Engineer: The target is a DUF1640 domain-containing protein from the Terrabacteria group: MEEAQAKLIAEQLGRMQDMFKARLDAIEERLKHHTDLDAERTAAIRADLADLKSTVDKNDASLRKITDDHEQRLRSATDGVTTFKTWSGLASGGSSIMAIVAFIKSFIGG
The starting design is a 63-residue minibinder: MSEEYRKLLDKSIKYLQVMIKIASRIKKKLKEAGNDDLADEINELIGMLKARVKFLEEQKKKE
How does it sit?

Analyst: Its two helices lie along the target's helices. On helix 1, binder M19, I22 and I26 cover a stretch from target D48 to V56, while R25 and K29 pair with target D48. On helix 2, binder L38, I42, L45 and L49 cover the target surface from F20 to L31. Every structure and binding effect here is computed, not measured.

Engineer: After V18M, I26R and R52S, how well does it bind?

Analyst: Probably far less well, so the start remains the template. No reliable pose emerges. Binder I26 originally rests against target D48 and L49, where arginine may be too long and polar, but the three mutations can't be separated.

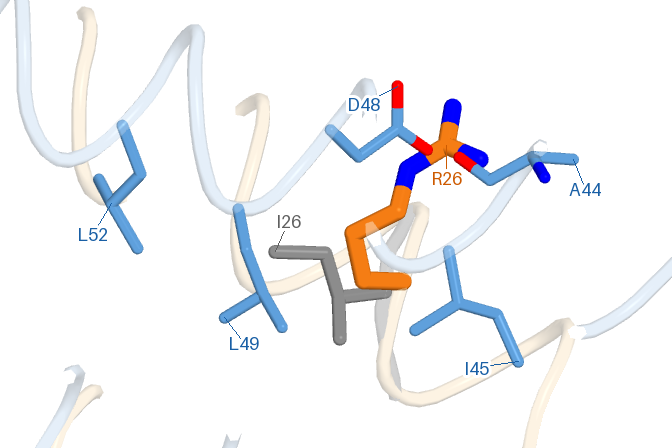
I26R overlaid on the earlier pose near target D48, L49 and L52, with the old side chain gray, the new one orange and target residues blue. Throughout, dashed lines are the polar contacts of just the one model drawn; a bond that most other predictions lack is treated as absent in the text.

Engineer: Can I order M1S, K11T and N35L without worrying about losing binding?

Analyst: Yes, binding should improve, and this becomes the template. In the binder's loop, N35 only grazes target H34, whereas leucine packs against it, plausibly adding a nonpolar contact. Binder S1 and T11 touch the target only lightly.

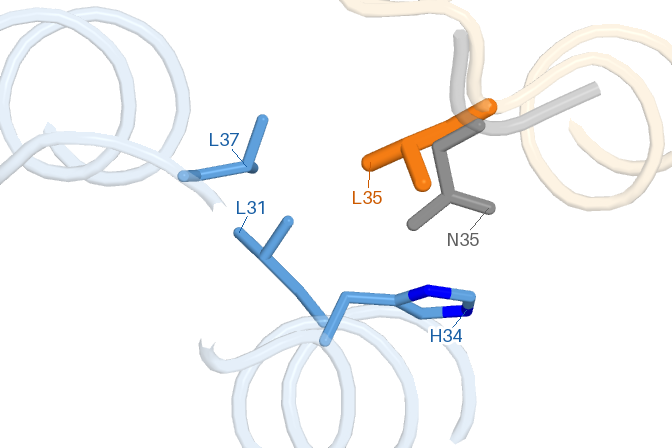
N35L beside target L31, H34 and L37.

Engineer: Would the E44S, F55L variant be preferred over the template?

Analyst: No, neither is predicted to bind better, so the template stays. Serine gives up binder E44's salt bridge to target R23, which suggests that pair is dispensable. Binder position 55 has no lasting contact either way.

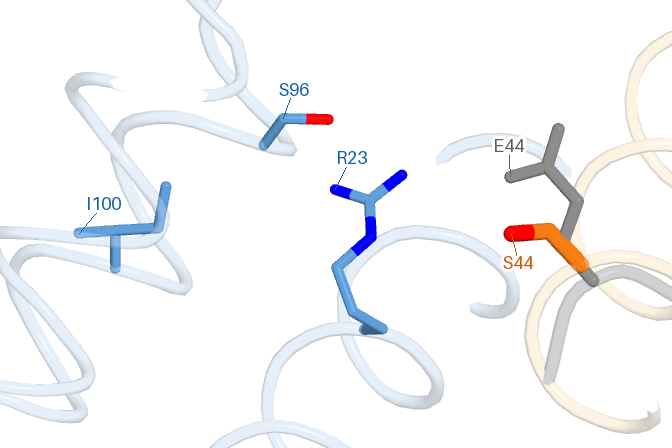
E44S near target R23.

Engineer: Estimate whether L30N, A33R and E41Y improve, impair or maintain binding.

Analyst: They likely impair it severely, and no dependable pose is found. In the template, binder L30 packs on target I45, A33 sits against target R41, and E41 pairs with target R23 and R30. Removing an acid and adding a base among these arginines could be costly.

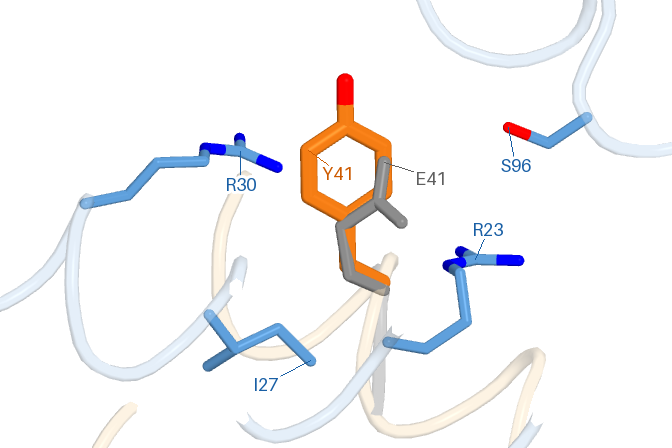
E41Y overlaid on the earlier pose near target R23, I27 and R30.

Engineer: How well does it bind after M19G and L30I?

Analyst: Probably less well. Binder M19 reaches target F20, L52, T55 and V56, while glycine only skims target L52 and T55. Binder I30 still meets target I45, so the emptied hydrophobic site is the likelier cause.

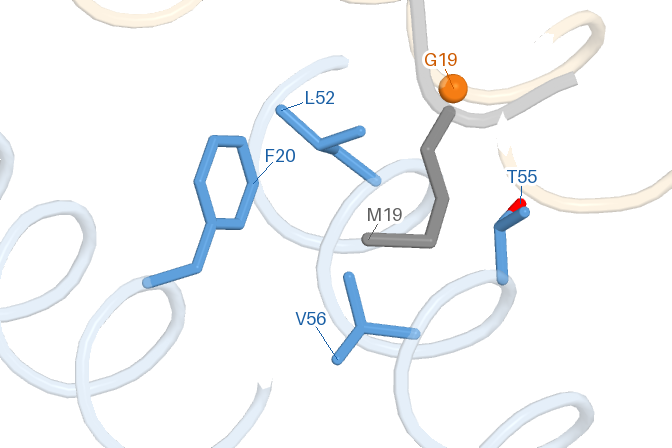
M19G among target F20, L52, T55 and V56.

Engineer: Can I order L38I, E44R and L45E without losing binding?

Analyst: No, binding likely drops. Binder I38 trades target L31 for I27, and R44 loses the bridge to target R23. Binder E45 forms its own bridge there, but puts a charge against target F20, which probably suits leucine better.

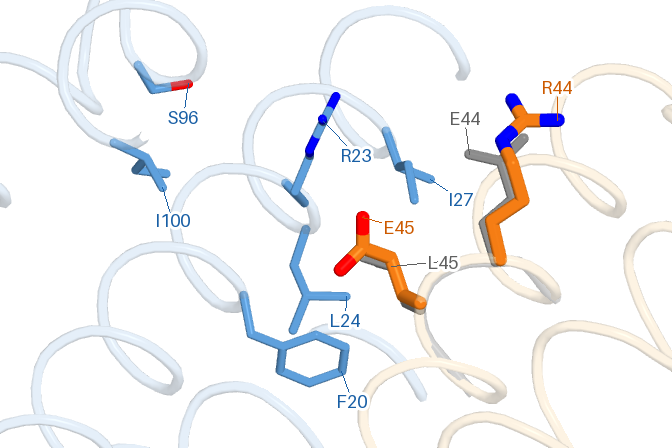
L45E and E44R near target F20 and R23.

Engineer: Would L8F with M19G be preferred?

Analyst: No, the template is predicted to bind better. Binder F8 adds target A10 and L63 to leucine's contacts, but G19 again leaves its site nearly empty. Any benefit from the ring apparently fails to compensate.

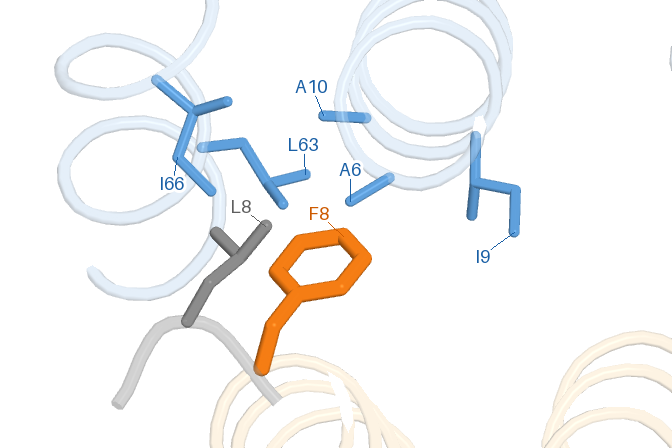
L8F among target A6, I9, A10, L63 and I66.

Engineer: What is your estimate for E4Y and D37E?

Analyst: They likely improve binding, and both join the template. Binder E4 hardly reaches target I66, whereas tyrosine lies against target A6, I66 and H70. Binder E37 preserves the salt bridge to target R30, so the ring's wider coverage is the more visible explanation.

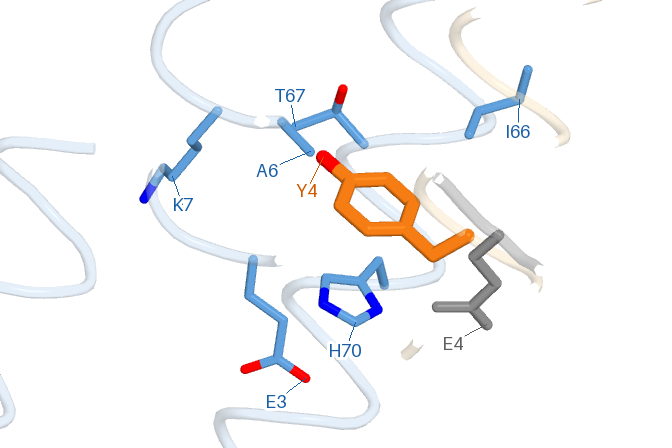
E4Y beside target A6, I66 and H70.

Engineer: After I22R, R25Y and I26L, how does it bind?

Analyst: Probably much less well. Binder R22 swaps packing on target D51 and L52 for a hydrogen bond to target T55. Binder Y25 loses the bridges to target D48 and D51, and L26 keeps target L49 but loses D48 and L52. Packing and charge pairing erode together.

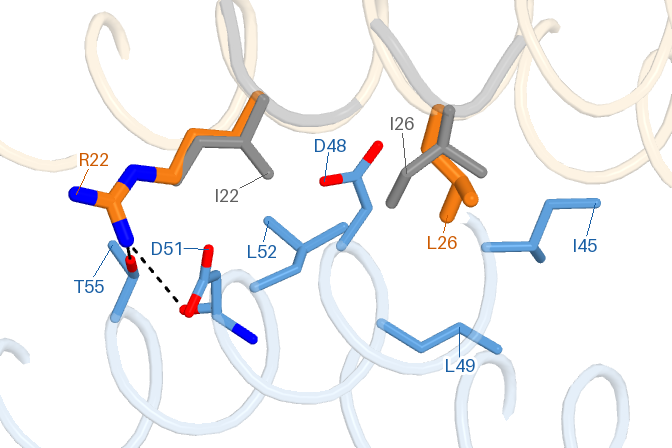
I26L and I22R near target D48, L49, D51, L52 and T55.

Engineer: Can I safely order Y15S and I26W?

Analyst: No, binding likely drops sharply. Binder S15 keeps target N59 but loses K58. Binder W26 reaches further than isoleucine, to target L24, I27 and I45, yet binder M19 comes off target L52 and T55. The large ring may disturb how the helix sits.

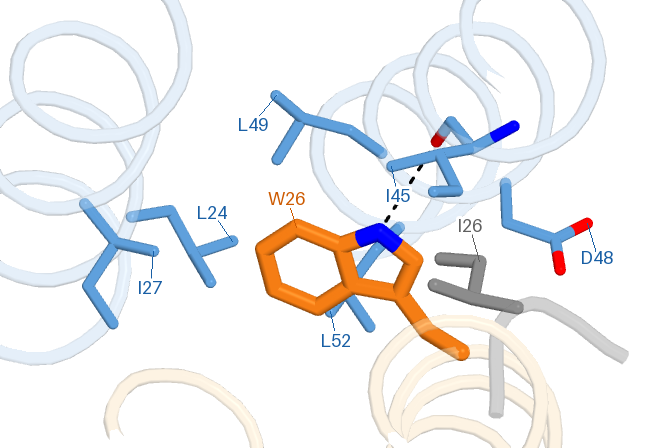
I26W among target L24, I27, I45, D48, L49 and L52.

Engineer: Would L16I with L30N be preferred over the template?

Analyst: No, the template should bind better. Binder I16 makes firmer contact with target M16, but N30 only brushes target I45, where leucine packs. A polar amide probably suits that nonpolar neighbour poorly.

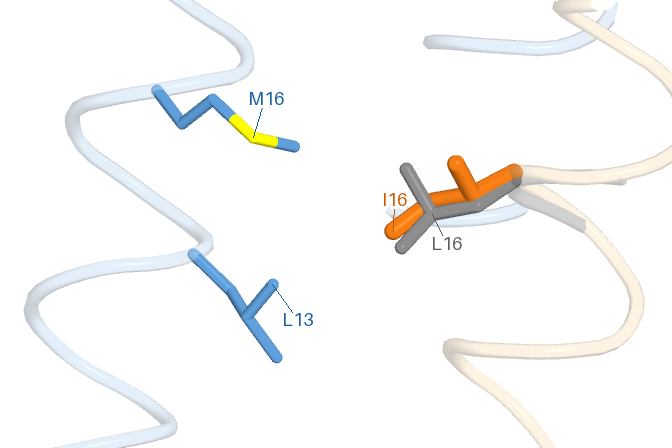
L16I near target L13 and M16.

Engineer: Do Y5V and R52S improve, impair or maintain binding?

Analyst: They likely improve it, and both are carried forward. Binder position 5 shifts from target E2, Q5, A6 and I9 to M1, E3 and A6. Binder S52 gives up most of arginine's contact with target L13 and M16. The contacts don't clearly explain the gain, but R52S alone is unlikely to account for the earlier loss of the pose.

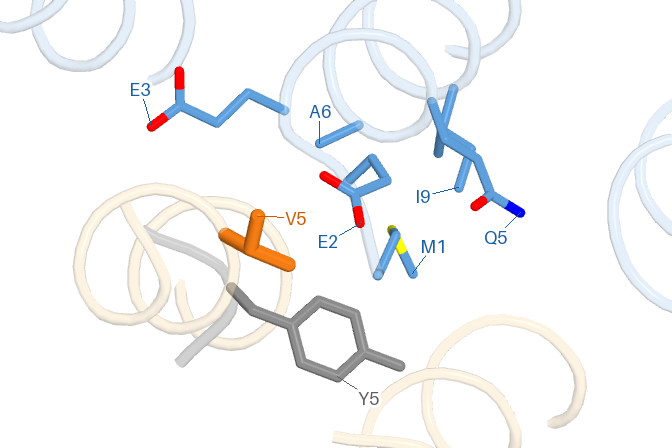
Y5V near target M1, E3, A6 and I9.

Engineer: How well does it bind after L16G and A33K?

Analyst: Probably far less well. Binder G16 loses a light touch on target M16, and glycine may destabilize the helix. Binder K33 loosens alanine's contact with target R41 and brings a positive charge near it. Either could matter.

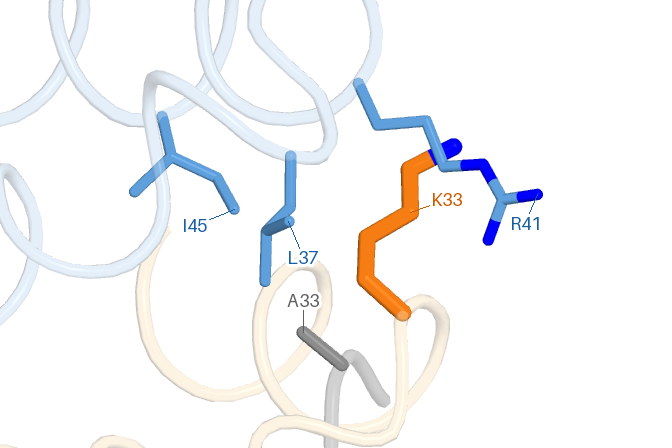
A33K near target L37, R41 and I45.

Engineer: Can I order V5W, K29E and L45V without losing binding?

Analyst: No, binding likely falls. Binder W5 keeps target A6 but loses M1 and E3, while V45 retains leucine's partners. K29E replaces a salt bridge to target D48 with two acids side by side, a plausible penalty.

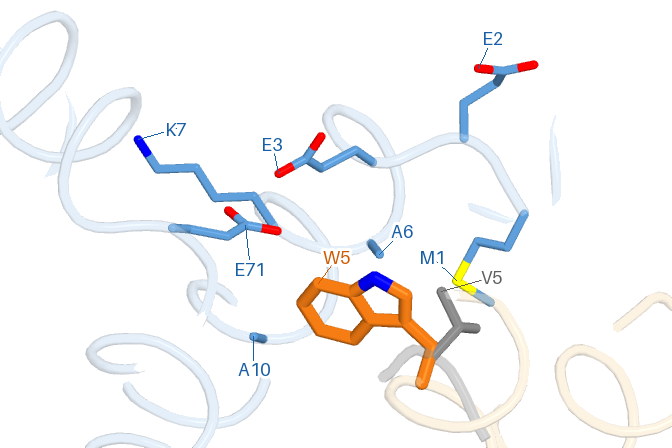
V5W near target M1, E3 and A6.

Engineer: Would A51G with K54R be preferred?

Analyst: No, the two designs should bind about equally, so the template stays. Neither binder position holds a steady target contact before or after.

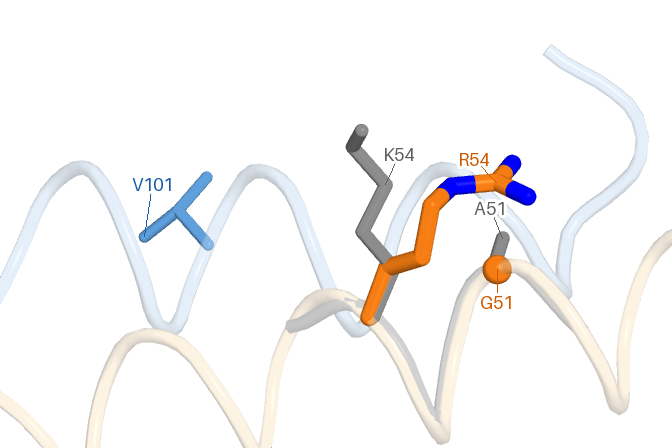
A51G and K54R, shown with target V101.

Engineer: What is your estimate for M19L, I26W and F55I?

Analyst: They likely impair binding heavily. Binder L19 loses target L52, and binder position 55 moves from target I9 and I108 to I100. Binder W26 again gains neighbours, including a hydrogen bond to target I45's backbone. Both variants carrying it fare badly, which suggests excess bulk without isolating it.

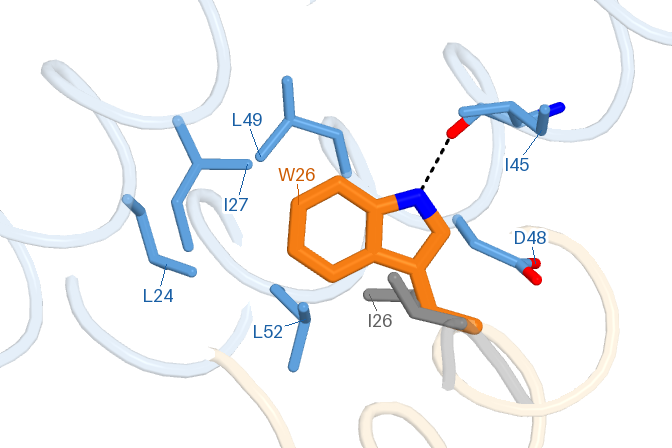
I26W among target L24, I27, I45, D48, L49 and L52.

Engineer: After I26T and A33V, how well does it bind?

Analyst: Probably about as well as before, and the template is kept. Binder T26 gives up target L49 and L52 but hydrogen-bonds to target D48. Binder V33 keeps target R41 and adds I45. Compact, branched side chains seem tolerated at both sites.

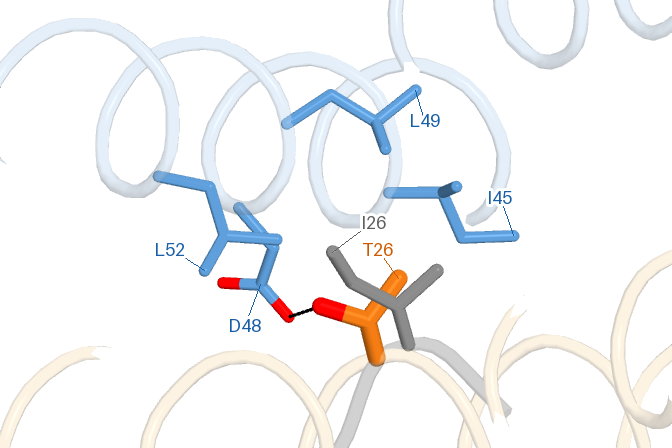
I26T near target D48, L49 and L52.

Engineer: Which design is best overall?

Analyst: The one carrying M1S, E4Y, Y5V, K11T, N35L, D37E and R52S. It is predicted to bind far better than the start, with a confidently modelled interface.
Its sequence is: SSEYVRKLLDTSIKYLQVMIKIASRIKKKLKEAGLDELADEINELIGMLKASVKFLEEQKKKE

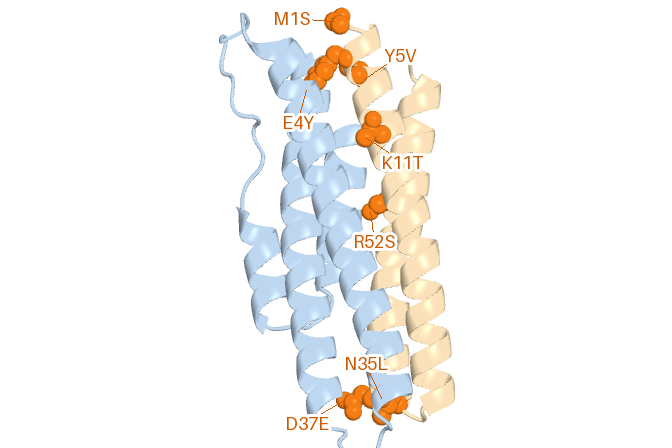
The final complex, with the target pale blue, the binder pale orange and the side chains that differ from the start as orange spheres.

Engineer: What does this target want from a binder?

Analyst: The predictions favor a nonpolar core, although mutations come in groups, so each preference is an inference. On the binder, that means methionine at 19, isoleucine at 22 and a compact branched residue at 26, facing target D48 to V56. Leucines at binder 30 and 45 cover target I45 and F20.

Around that core, they favor bases at binder 25 and 29 for target D48 and D51, and acids at binder 37 and 41 for target R30. The improved variants add tyrosine at binder 4 against target I66 and H70, leucine at 35 against target H34, and smaller residues at 5 and 52.

On the binder, they argue against glycine at 19, tryptophan or arginine at 26, asparagine at 30, a base at 33 and an acid at 29. More contacts alone do not ensure better predicted binding.